The site on this target, a SnoaL-like domain-containing protein from Hyphomonas, poses a problem of mixed chemistry. Aromatic and aliphatic helix residues, which favor burial, lie beside charged and polar groups that need either water or a hydrogen-bonding partner. An antibody Fv had to accommodate both.

Target sequence: MVTDFGGHMTVNVSLGSYCAFWSSLVSETFCEWSLMIDSPIDVTISGDMAVAEFHTRLQGMTHENDGKSQRQHSRQMFEYARGVWRLVQEQTTIVHEEACL

Starting Fv: VH: EVKLVESGGGLVQPGGSLRLSCATSGFNFSIYLMAWVRQPPGKALEWLAFINPELYRDTTDYSASVKGRFTISRDNSQSILYLQMNTLRAEDSATYYCARHDETLFSKEYWGQGTLVTVSA VL: QVLMTQTPLSLPVSLGDQASISCRSSQSLVNSYGNNYLEWYLQKPGQSPKLLIYKASNRASGVPDRFSGSGSGTDFTLKISRVEAEDLGVYYCFQYFQTPYTFGGGTKLEIK

Computed backbone of the complex, before any changes:
Amino acid sequence: MVTDFGGHMTVNVSLGSYCAFWSSLVSETFCEWSLMIDSPIDVTISGDMAVAEFHTRLQGMTHENDGKSQRQHSRQMFEYARGVWRLVQEQTTIVHEEACL
Amino acid sequence: EVKLVESGGGLVQPGGSLRLSCATSGFNFSIYLMAWVRQPPGKALEWLAFINPELYRDTTDYSASVKGRFTISRDNSQSILYLQMNTLRAEDSATYYCARHDETLFSKEYWGQGTLVTVSA
Amino acid sequence: QVLMTQTPLSLPVSLGDQASISCRSSQSLVNSYGNNYLEWYLQKPGQSPKLLIYKASNRASGVPDRFSGSGSGTDFTLKISRVEAEDLGVYYCFQYFQTPYTFGGGTKLEIK
């Protein structure tokens, strides 16, 4: 919670804006990187609302030539409206960090 | 290259107001958490406030010492961070630093050089 | 509010010595995943602070490996294995576990 990037707040964003935000942040941090989901995606749907919960691993080489790996836990809430699912809340928490090869 | 430059410090009387600016360049300003930290002469650093990225609607939080008197804000289109300081007191005299603080991806931090605020009768 | 207590307030050393600086928090800074939200900064005279260590034990980019952080929960230590002249200044611990975020009182590392 404390290390969350303010993500326990309700946000009004399109999926495109969310992806652009993270793409910009990752690109400013790393010169080479990969992101993969490394857990099942647990999805709960109730009416027009859905919650997705999963883990990811981001790893890469920083612009300072440091190899880094970070496991993350993500919880995302979506609302269905007008034919699209829209991200309305997200929380991403760092699980652990490590140097990689 | 990342740069943060504070300005707007100066001499002000108790009860007065002052607005500090932090001009930033070399990074995508709107995606980073920004903070103000102060240091009275010869004393420890004191965290004052942060403002969240645009994605999180620029939400804020404050230290108890300044809550209700100071307002942090940002202009994401101009890449400028602000601190509005009202009802100034002698104990607000300090060098004020702006900082980019981001811990989500391996905690890279950048600080400005500081701007001096002196509150005296 | 989380109180951060640094010891010692002043730490005289000879160049080449090992130095050890303690930081104790009034509340635990560790989350459910084992991450400690504790940073170490160095402020050299006339300069703004520079990040040395984040999440208690991770060196920031460009920080020499003679700096190491350790500890968990409420009890944290910064060690400098061989003090160099460029290491002199005031060291601060900083908690960012919960608002209001707080710095320790500082430890001045000085010759002698």
């Amino acid at each position: 919670m404390v290390t969350d990037f303010g993500g326990h707040m309700t946000v009004n964003v399109s999926l495109g804006s969310y992806c652009a935000f993270w793409s910009s942040l990752v690109s400013e941090t790393f010169c080479e990187w990969s992101l993969m989901i490394d857990s099942p995606i647990d999805v709960t749907i109730s009416g027009d609302m859905a919650v997705a919960e999963f883990h990811t691993r981001l790893q890469g080489m920083t612009h300072e030539n440091d190899g880094k790996s970070q496991r993350q836990h993500s919880r995302q809430m979506f609302e269905y409206a007008r034919g699209v699912w829209r991200l309305v809340q997200e929380q991403t928490t760092i699980v652990h960090e490590e140097a990689c090869l | 290259e990342v740069k943060l430059v504070e300005s707007g410090g100066g001499l002000v009387q108790p009860g007065g107001s002052l607005r500090l600016s932090c001009a930033t360049s070399g990074f995508n300003f709107s995606i980073y958490l920004m903070a103000w930290v102060r240091q009275p002469p010869g004393k420890a650093l004191e965290w004052l406030a942060f403002i969240n990225p645009e994605l999180y609607r620029d939400t804020t939080d404050y230290s108890a010492s300044v809550k209700g008197r100071f307002t942090i804000s940002r202009d994401n289109s101009q890449s400028i961070l602000y601190l509005q300081m009202n009802t100034l007191r002698a104990e607000d005299s300090a060098t004020y630093y702006c900082a980019r603080h981001d811990e989500t991806l391996f905690s890279k931090e950048y600080w400005g050089q500081g701007t001096l605020v002196t509150v005296s009768a | 509010q989380v109180l951060m207590t640094q010891t010692p307030l002043s730490l005289p050393v000879s160049l080449g010595d090992q130095a050890s600086i303690s930081c104790r928090s009034s509340q635990s800074l560790v989350n459910s995943y084992g991450n400690n939200y504790l940073e170490w900064y160095l402020q050299k005279p006339g300069q703004s602070p520079k990040l040395l260590i984040y999440k208690a034990s991770n060196r920031a980019s460009g920080v020499p490996d003679r700096f190491s952080g350790s500890g968990s929960g409420t009890d944290f230590t910064l060690k400098i294995s061989r003090v160099e002249a460029e290491d002199l200044g005031v060291y601060y611990c900083f908690q960012y576990f919960q608002t209001p975020y707080t710095f320790g009182g500082g430890t001045k590392l000085e010759i002698k």

Every structure here was computed, and every binding outcome was inferred from those models without any measurement. Antibody residues are tagged HC (heavy chain) or LC (light chain), untagged residues belong to the target, and numbering runs sequentially along each chain. Each design was compared with the parent sequence, the best found up to that point.

## Design 1: both third loops

HC Thr104→Leu, HC Ser107→Gly and LC Tyr101→Trp were together predicted to strengthen binding, and became part of the parent sequence. HC Leu104 kept the backbone hydrogen bond to target Gln70 but left Phe5 for Leu25 and Val26, a nonpolar helix surface suited to leucine. HC Leu105 moved from that helix to Ile94. LC Trp101 met Phe5, where tyrosine had only grazed Val2, while HC Gly107 made no lasting contact. No single mutation could be credited.

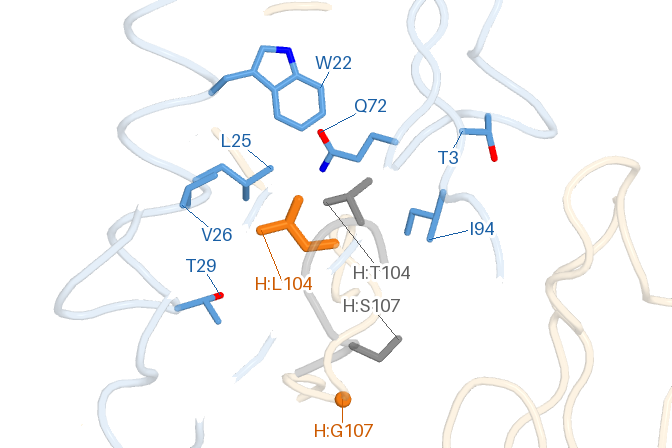
HC Thr104→Leu and HC Ser107→Gly near target Trp22, Leu25 and Val26, with old side chains gray, new ones orange and target residues blue. In every panel, a dashed line is a polar contact in that particular model; only those that persist from model to model count as bonds in the text.

## Design 2: CDR-H1

With HC Phe27→Asn and HC Ile31→Val, the design ranked far lower, and the complex could not be modelled reliably. HC Ile31 had covered target Phe21, Ser24 and Leu25, which valine might reach less well. HC Phe27 had hardly met the target, but could have supported the loop's shape.

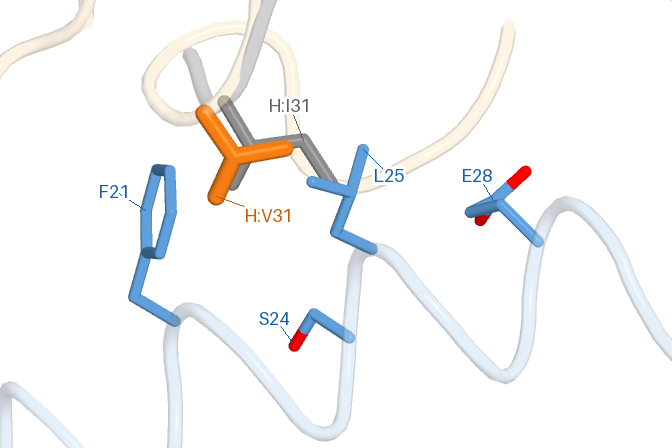
HC Ile31→Val beside target Phe21, Ser24, Leu25 and Glu28.

## Design 3: three loops

Combining HC Pro53→Asp, HC Glu103→Leu, HC Leu104→Tyr and LC Phe97→Arg was predicted to impair binding severely. No dependable binding geometry emerged. HC Pro53 had rested against target Phe21, and HC Leu104 against Leu25 and Val26. Introducing charge and a bulky phenol beside these nonpolar residues may have been costly, though the mutations could not be separated.

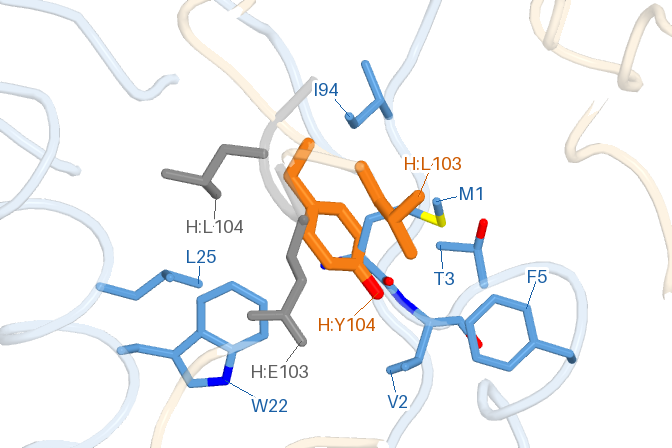
HC Leu104→Tyr and HC Glu103→Leu, laid onto the parent pose, near target Phe5, Trp22 and Leu25.

## Design 4: HC position 32

HC Tyr32→Val was predicted to destabilize the complex greatly, leaving its arrangement uncertain. The tyrosine had lain against target Leu25 and Glu28 and hydrogen-bonded to the glutamate. Valine has neither the ring's reach nor a hydroxyl, so it probably failed in both roles.

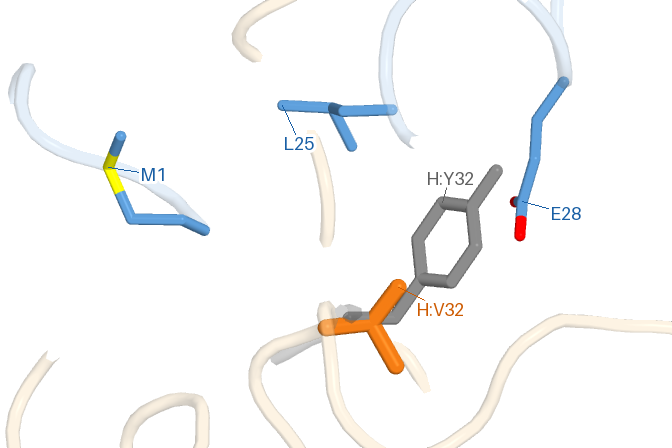
HC Tyr32→Val near target Leu25 and Glu28.

## Design 5: CDR-L2

LC Ala60→Lys ranked higher and was carried forward. Neither residue held a contact with the target. Next door, LC Ser61 gained a hydrogen bond to Asp66, and HC Glu103 reached Leu25. A positive charge might complement the acidic region around Glu64 and Asp66, but no direct interaction explained the gain.

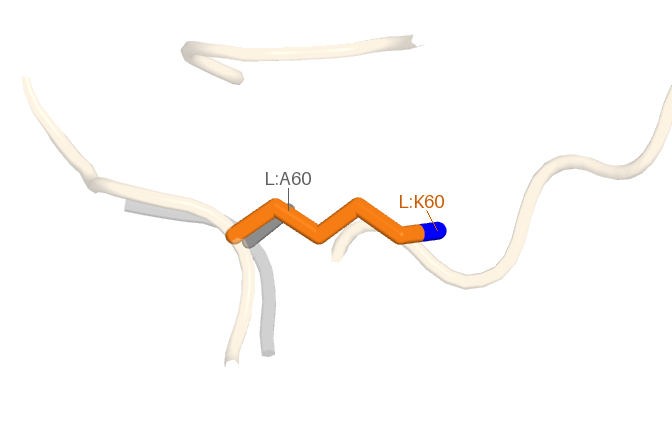
LC Ala60→Lys, with no target residue close enough to be drawn.

## Design 6: CDR-H2 and CDR-H3

HC Leu55→Phe, HC Asp58→Glu and HC His101→Arg left predicted binding essentially unchanged, so the parent sequence stayed. The ring of HC Phe55 retained leucine's contacts with target Val13, Tyr18 and Phe21 and added Val11, Ser17 and Glu90. However, HC Tyr56 lost its hydrogen bond to Glu90, possibly offsetting the extra coverage. The other new side chains did not engage the target.

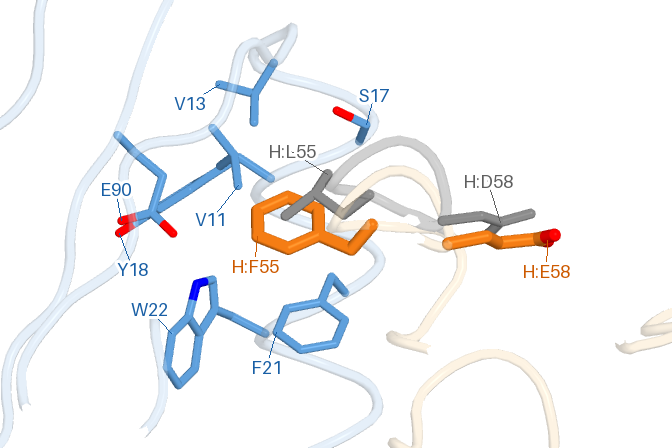
HC Leu55→Phe and HC Asp58→Glu near target Val13, Tyr18, Phe21 and Glu90.

## Design 7: around HC position 55

The set HC Pro53→Ala, HC Leu55→Phe, HC Arg57→Asn and HC His101→Arg was predicted to boost binding, and all were retained. HC Phe55 again spread onto target Val11 and Glu90 at the expense of the HC Tyr56 hydrogen bond. The antibody shifted, and as HC Ala53 drew back from Phe21, HC Tyr56 and HC Leu104 met that ring. HC Asn57 and HC Arg101 made no persistent contacts. Comparison with design 6 suggested that the benefit depended on the loop residues around the phenylalanine.

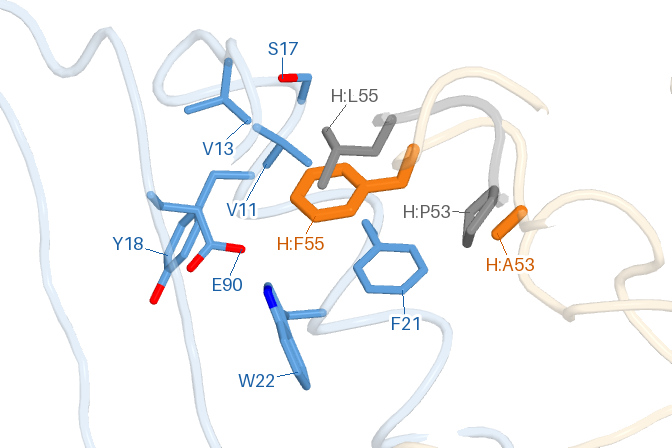
HC Leu55→Phe and HC Pro53→Ala near target Val11, Val13, Tyr18 and Phe21.

## Design 8: HC positions 55, 103 and 104

A much lower rank followed HC Phe55→Leu, HC Glu103→Leu and HC Leu104→Tyr. HC Leu55 gave up target Val11 and Glu90. HC Tyr104 kept Trp22, Leu25 and the backbone bond to Gln70, but lost Phe21. HC Leu103 found Phe5, apparently too little to offset the thinner coverage elsewhere.

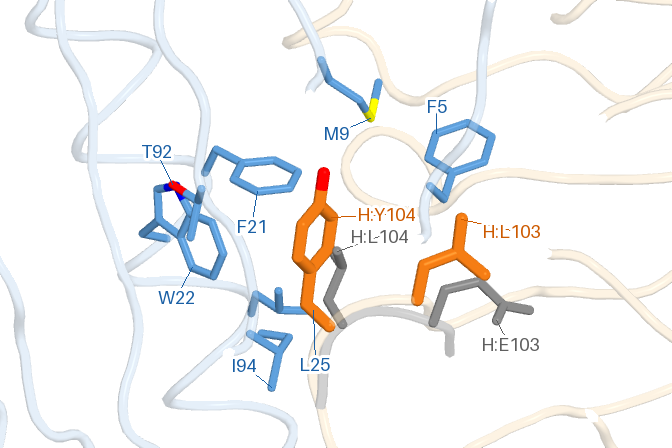
HC Leu104→Tyr and HC Glu103→Leu near target Phe5, Phe21, Trp22 and Leu25.

## Design 9: CDR-H1 and the CDR-H3 tip

HC Ile31→Val, HC Leu104→Met, HC Leu105→Arg and HC Phe106→Ile were predicted to weaken binding sharply. In a shifted pose, HC Val31 lost target Ser24, and HC Met104 lost Phe21 and Trp22. HC Arg105 abandoned Leu25, Val26, Thr29 and Leu58, a largely nonpolar pocket ill suited to a charge. HC Ile106 reached only Thr29 and Lys68, whereas phenylalanine had spanned Phe30, Lys68, Ser69, Gln70 and Glu97.

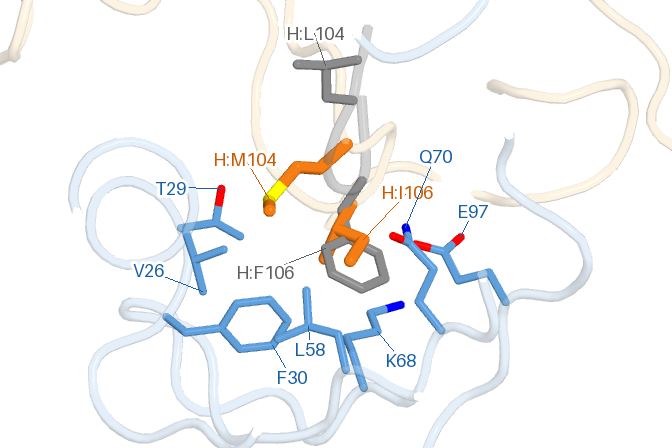
HC Leu104→Met and HC Phe106→Ile near target Thr29, Phe30, Lys68 and Gln70.

## Design 10: HC position 104 and CDR-L1

Pairing HC Leu104→Glu with LC Tyr37→Trp was predicted to diminish binding greatly, and the model gave no trustworthy placement. HC Leu104 had sat among target Phe21, Trp22 and Leu25, where burying a carboxylate would be expensive. LC Tyr37 had touched Phe5 and hydrogen-bonded to its backbone, and tryptophan may have crowded that spot.

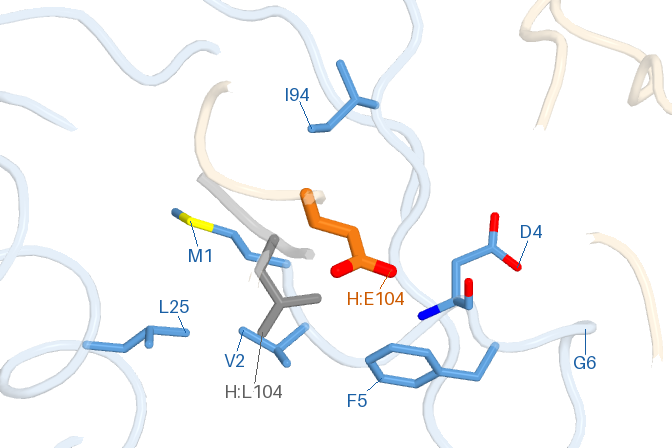
HC Leu104→Glu near target Phe5, Leu25 and Ile94.

## Design 11: HC position 105

HC Leu105→Phe ranked lower. The ring kept target Thr29 and Leu58 and gained Phe30, but lost Leu25 and Val26, while HC Leu104 slipped off Phe21. Since both side chains are hydrophobic, the pocket seemed to prefer leucine's branched shape.

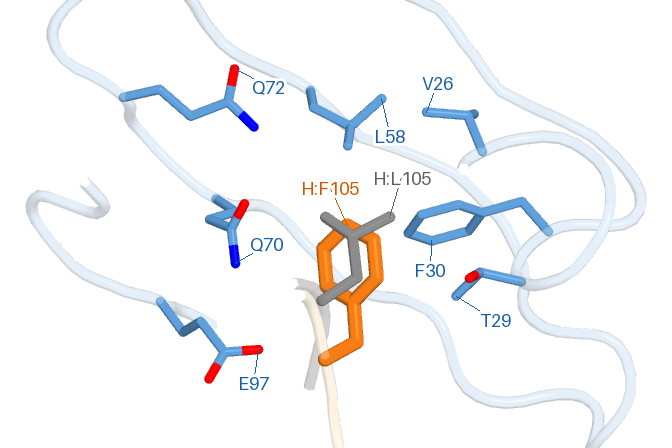
HC Leu105→Phe near target Val26, Thr29, Phe30 and Leu58.

## Design 12: HC positions 104 and 105

Together, HC Leu104→Tyr and HC Leu105→Phe were predicted to impair binding. HC Tyr104 lost target Phe21, and HC Phe105 left the pocket, merely brushing Gln70. Adjacent rings apparently fitted the helix less well than the leucines had.

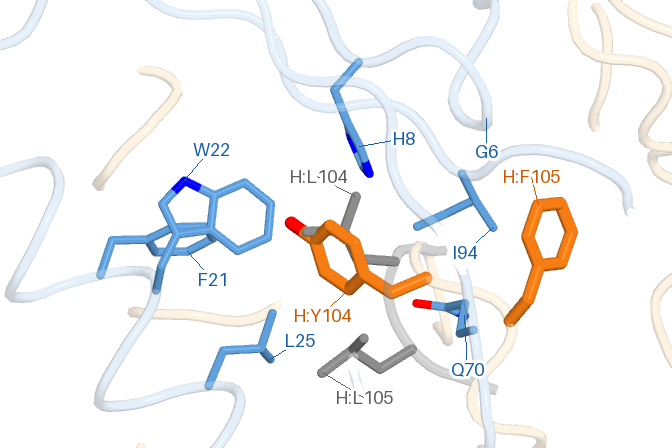
HC Leu104→Tyr and HC Leu105→Phe near target Phe21, Trp22, Leu25 and Gln70.

## Design 13: HC position 108

For HC Lys108→Phe, the prediction was a large destabilization of the complex, with no well-defined docking. The lysine had formed a salt bridge with target Glu64. Phenylalanine cannot pair with a carboxylate, a likely reason for the drop.

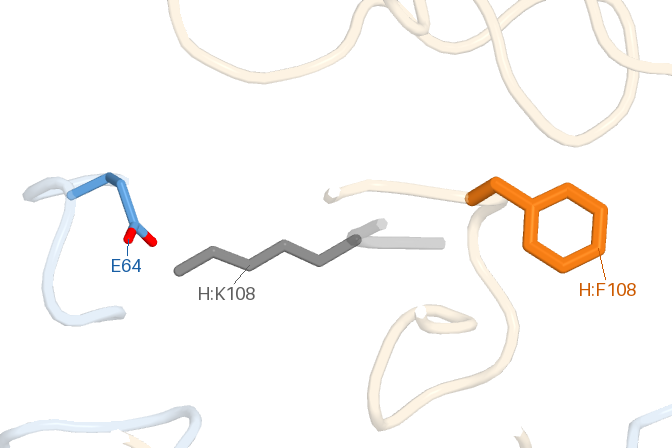
HC Lys108→Phe, laid onto the parent pose, beside target Glu64.

## Design 14: across both chains

HC Asn28→Ile, HC Phe106→Tyr, LC Tyr37→Ile and LC Lys55→Ser ranked far lower, without a credible model of the complex. The mutations removed the LC Lys55 salt bridge to target Glu97 and the hydroxyl that had bonded to the Phe5 backbone. They also altered HC Asn28, whose backbone had bonded to Glu28, and the broadly engaged HC Phe106. The main cause remained unresolved.

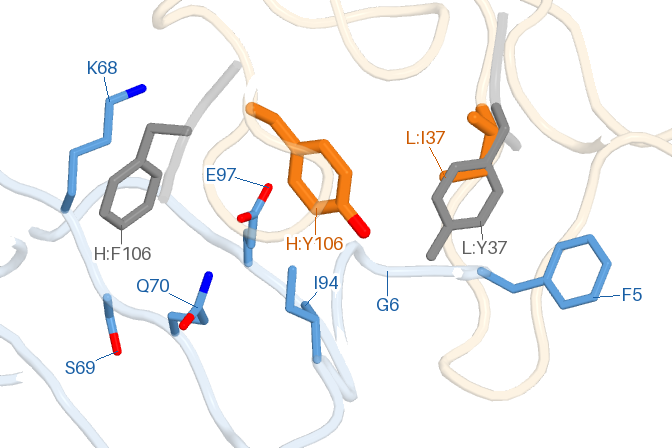
HC Phe106→Tyr and LC Tyr37→Ile, laid onto the parent pose, near target Phe5, Lys68, Gln70 and Glu97.

## Design 15: HC positions 55 and 104

HC Phe55→Leu with HC Leu104→Tyr was predicted to weaken binding substantially. HC Leu55 again lost target Val11 and Glu90, and HC Tyr104 traded Phe21 and Leu25 for Phe5. The drop in design 8 therefore had not required its mutation at HC position 103.

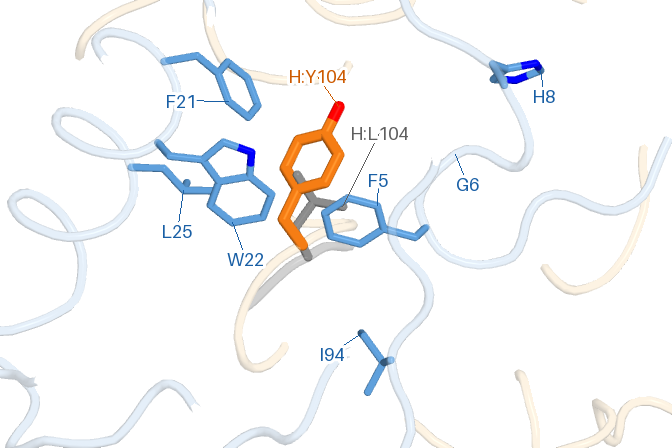
HC Leu104→Tyr near target Phe5, Phe21, Trp22 and Leu25.

## Design 16: heavy-chain loops and CDR-L3

The combination of HC Phe55→Leu, HC Leu104→Tyr, LC Phe97→Tyr and LC Trp101→Tyr also ranked much lower. HC Leu55 held only target Tyr18 and Phe21, while HC Tyr104 left Phe21 and Trp22 for Asp4 and Phe5. LC Tyr101 lost tryptophan's contact with Thr3, and LC Tyr97 stayed peripheral, so the light chain offered no evident compensation.

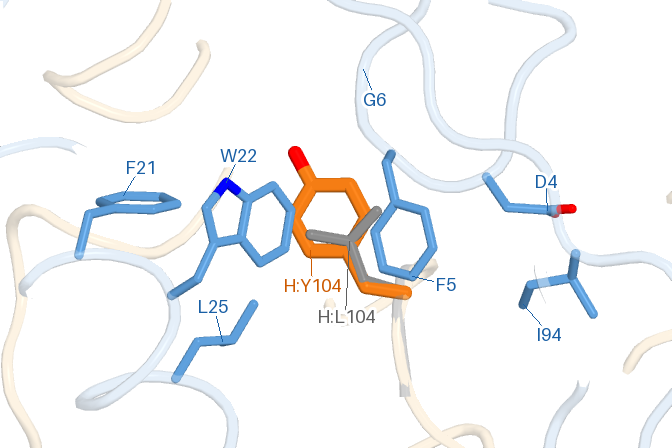
HC Leu104→Tyr near target Asp4, Phe5, Phe21 and Trp22.

## Design 17: CDR-L1 and CDR-L3

LC Tyr37→Asn and LC Tyr96→Ser were predicted to improve binding and entered the parent sequence. LC Asn37 gave up the interactions with target Phe5, but LC Ser96 formed a backbone hydrogen bond to Thr3. HC Phe50 also met Thr3, and LC Phe97 met Asp4. Removing the bulky rings may have let the target's N-terminal segment settle closer.

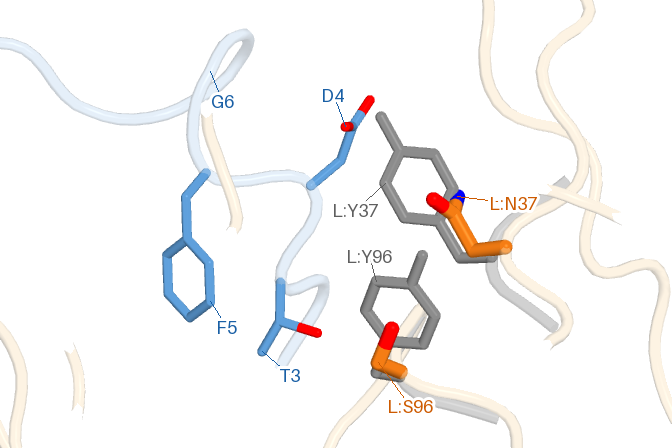
LC Tyr37→Asn and LC Tyr96→Ser near target Thr3, Asp4 and Phe5.

## Design 18: CDR-H2 and CDR-L3

HC Phe55→Arg and LC Thr99→Ala were predicted to diminish binding sharply. HC Arg55 formed a salt bridge with target Glu90 but lost Val11, Val13, Ser17 and Tyr18. LC Ala99 lost threonine's hydrogen bonds to the Met1 backbone and its contact with Thr3. The pose moved, pulling HC Leu104 off Phe21 and Trp22. The new ion pair apparently could not repay these losses.

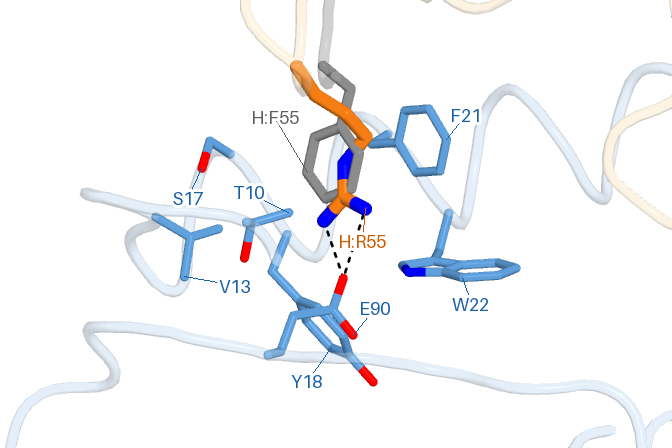
HC Phe55→Arg near target Val13, Tyr18, Phe21 and Glu90.

## What the predictions favored

Design 17 was the best overall. It combined the mutations of designs 1, 5, 7 and 17, ranked far higher than the starting Fv, and had a confidently modelled interface.

Final Fv: VH: EVKLVESGGGLVQPGGSLRLSCATSGFNFSIYLMAWVRQPPGKALEWLAFINAEFYNDTTDYSASVKGRFTISRDNSQSILYLQMNTLRAEDSATYYCARRDELLFGKEYWGQGTLVTVSA VL: QVLMTQTPLSLPVSLGDQASISCRSSQSLVNSYGNNNLEWYLQKPGQSPKLLIYKASNRKSGVPDRFSGSGSGTDFTLKISRVEAEDLGVYYCFQSFQTPWTFGGGTKLEIK

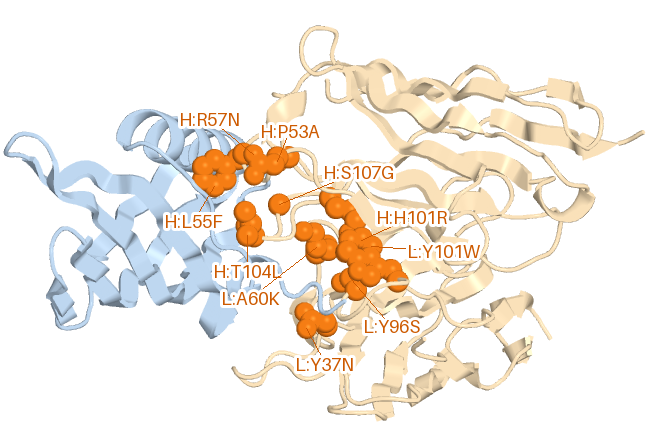
The final complex, with the target pale blue, the antibody pale orange and side chains that differ from the start as orange spheres.

The predictions favored close nonpolar coverage of the target's helix: leucine at HC 104 against Phe21, Trp22 and Leu25, leucine at HC 105 against Leu25, Val26, Thr29 and Leu58, and isoleucine at HC 31. Phenylalanine at HC 55 extended that coverage to Val11 and Val13, while HC Phe106 lay against Ile94 and Glu97.

At the polar margins, the models favored HC Tyr32 for Glu28, HC Lys108 beside Glu64, and lysine at LC 60, whose effect seemed indirect. Small polar residues at LC 37 and LC 96 accompanied a closer fit to the target's N-terminus, which LC Thr99 and LC Trp101 held through hydrogen bonds.

The clearest changes to avoid, each tested alone, were valine at HC 32, phenylalanine at HC 105 and phenylalanine at HC 108. Designs with charges at HC 55, 104 or 105, or tyrosine at HC 104, also ranked lower, though always with other mutations present.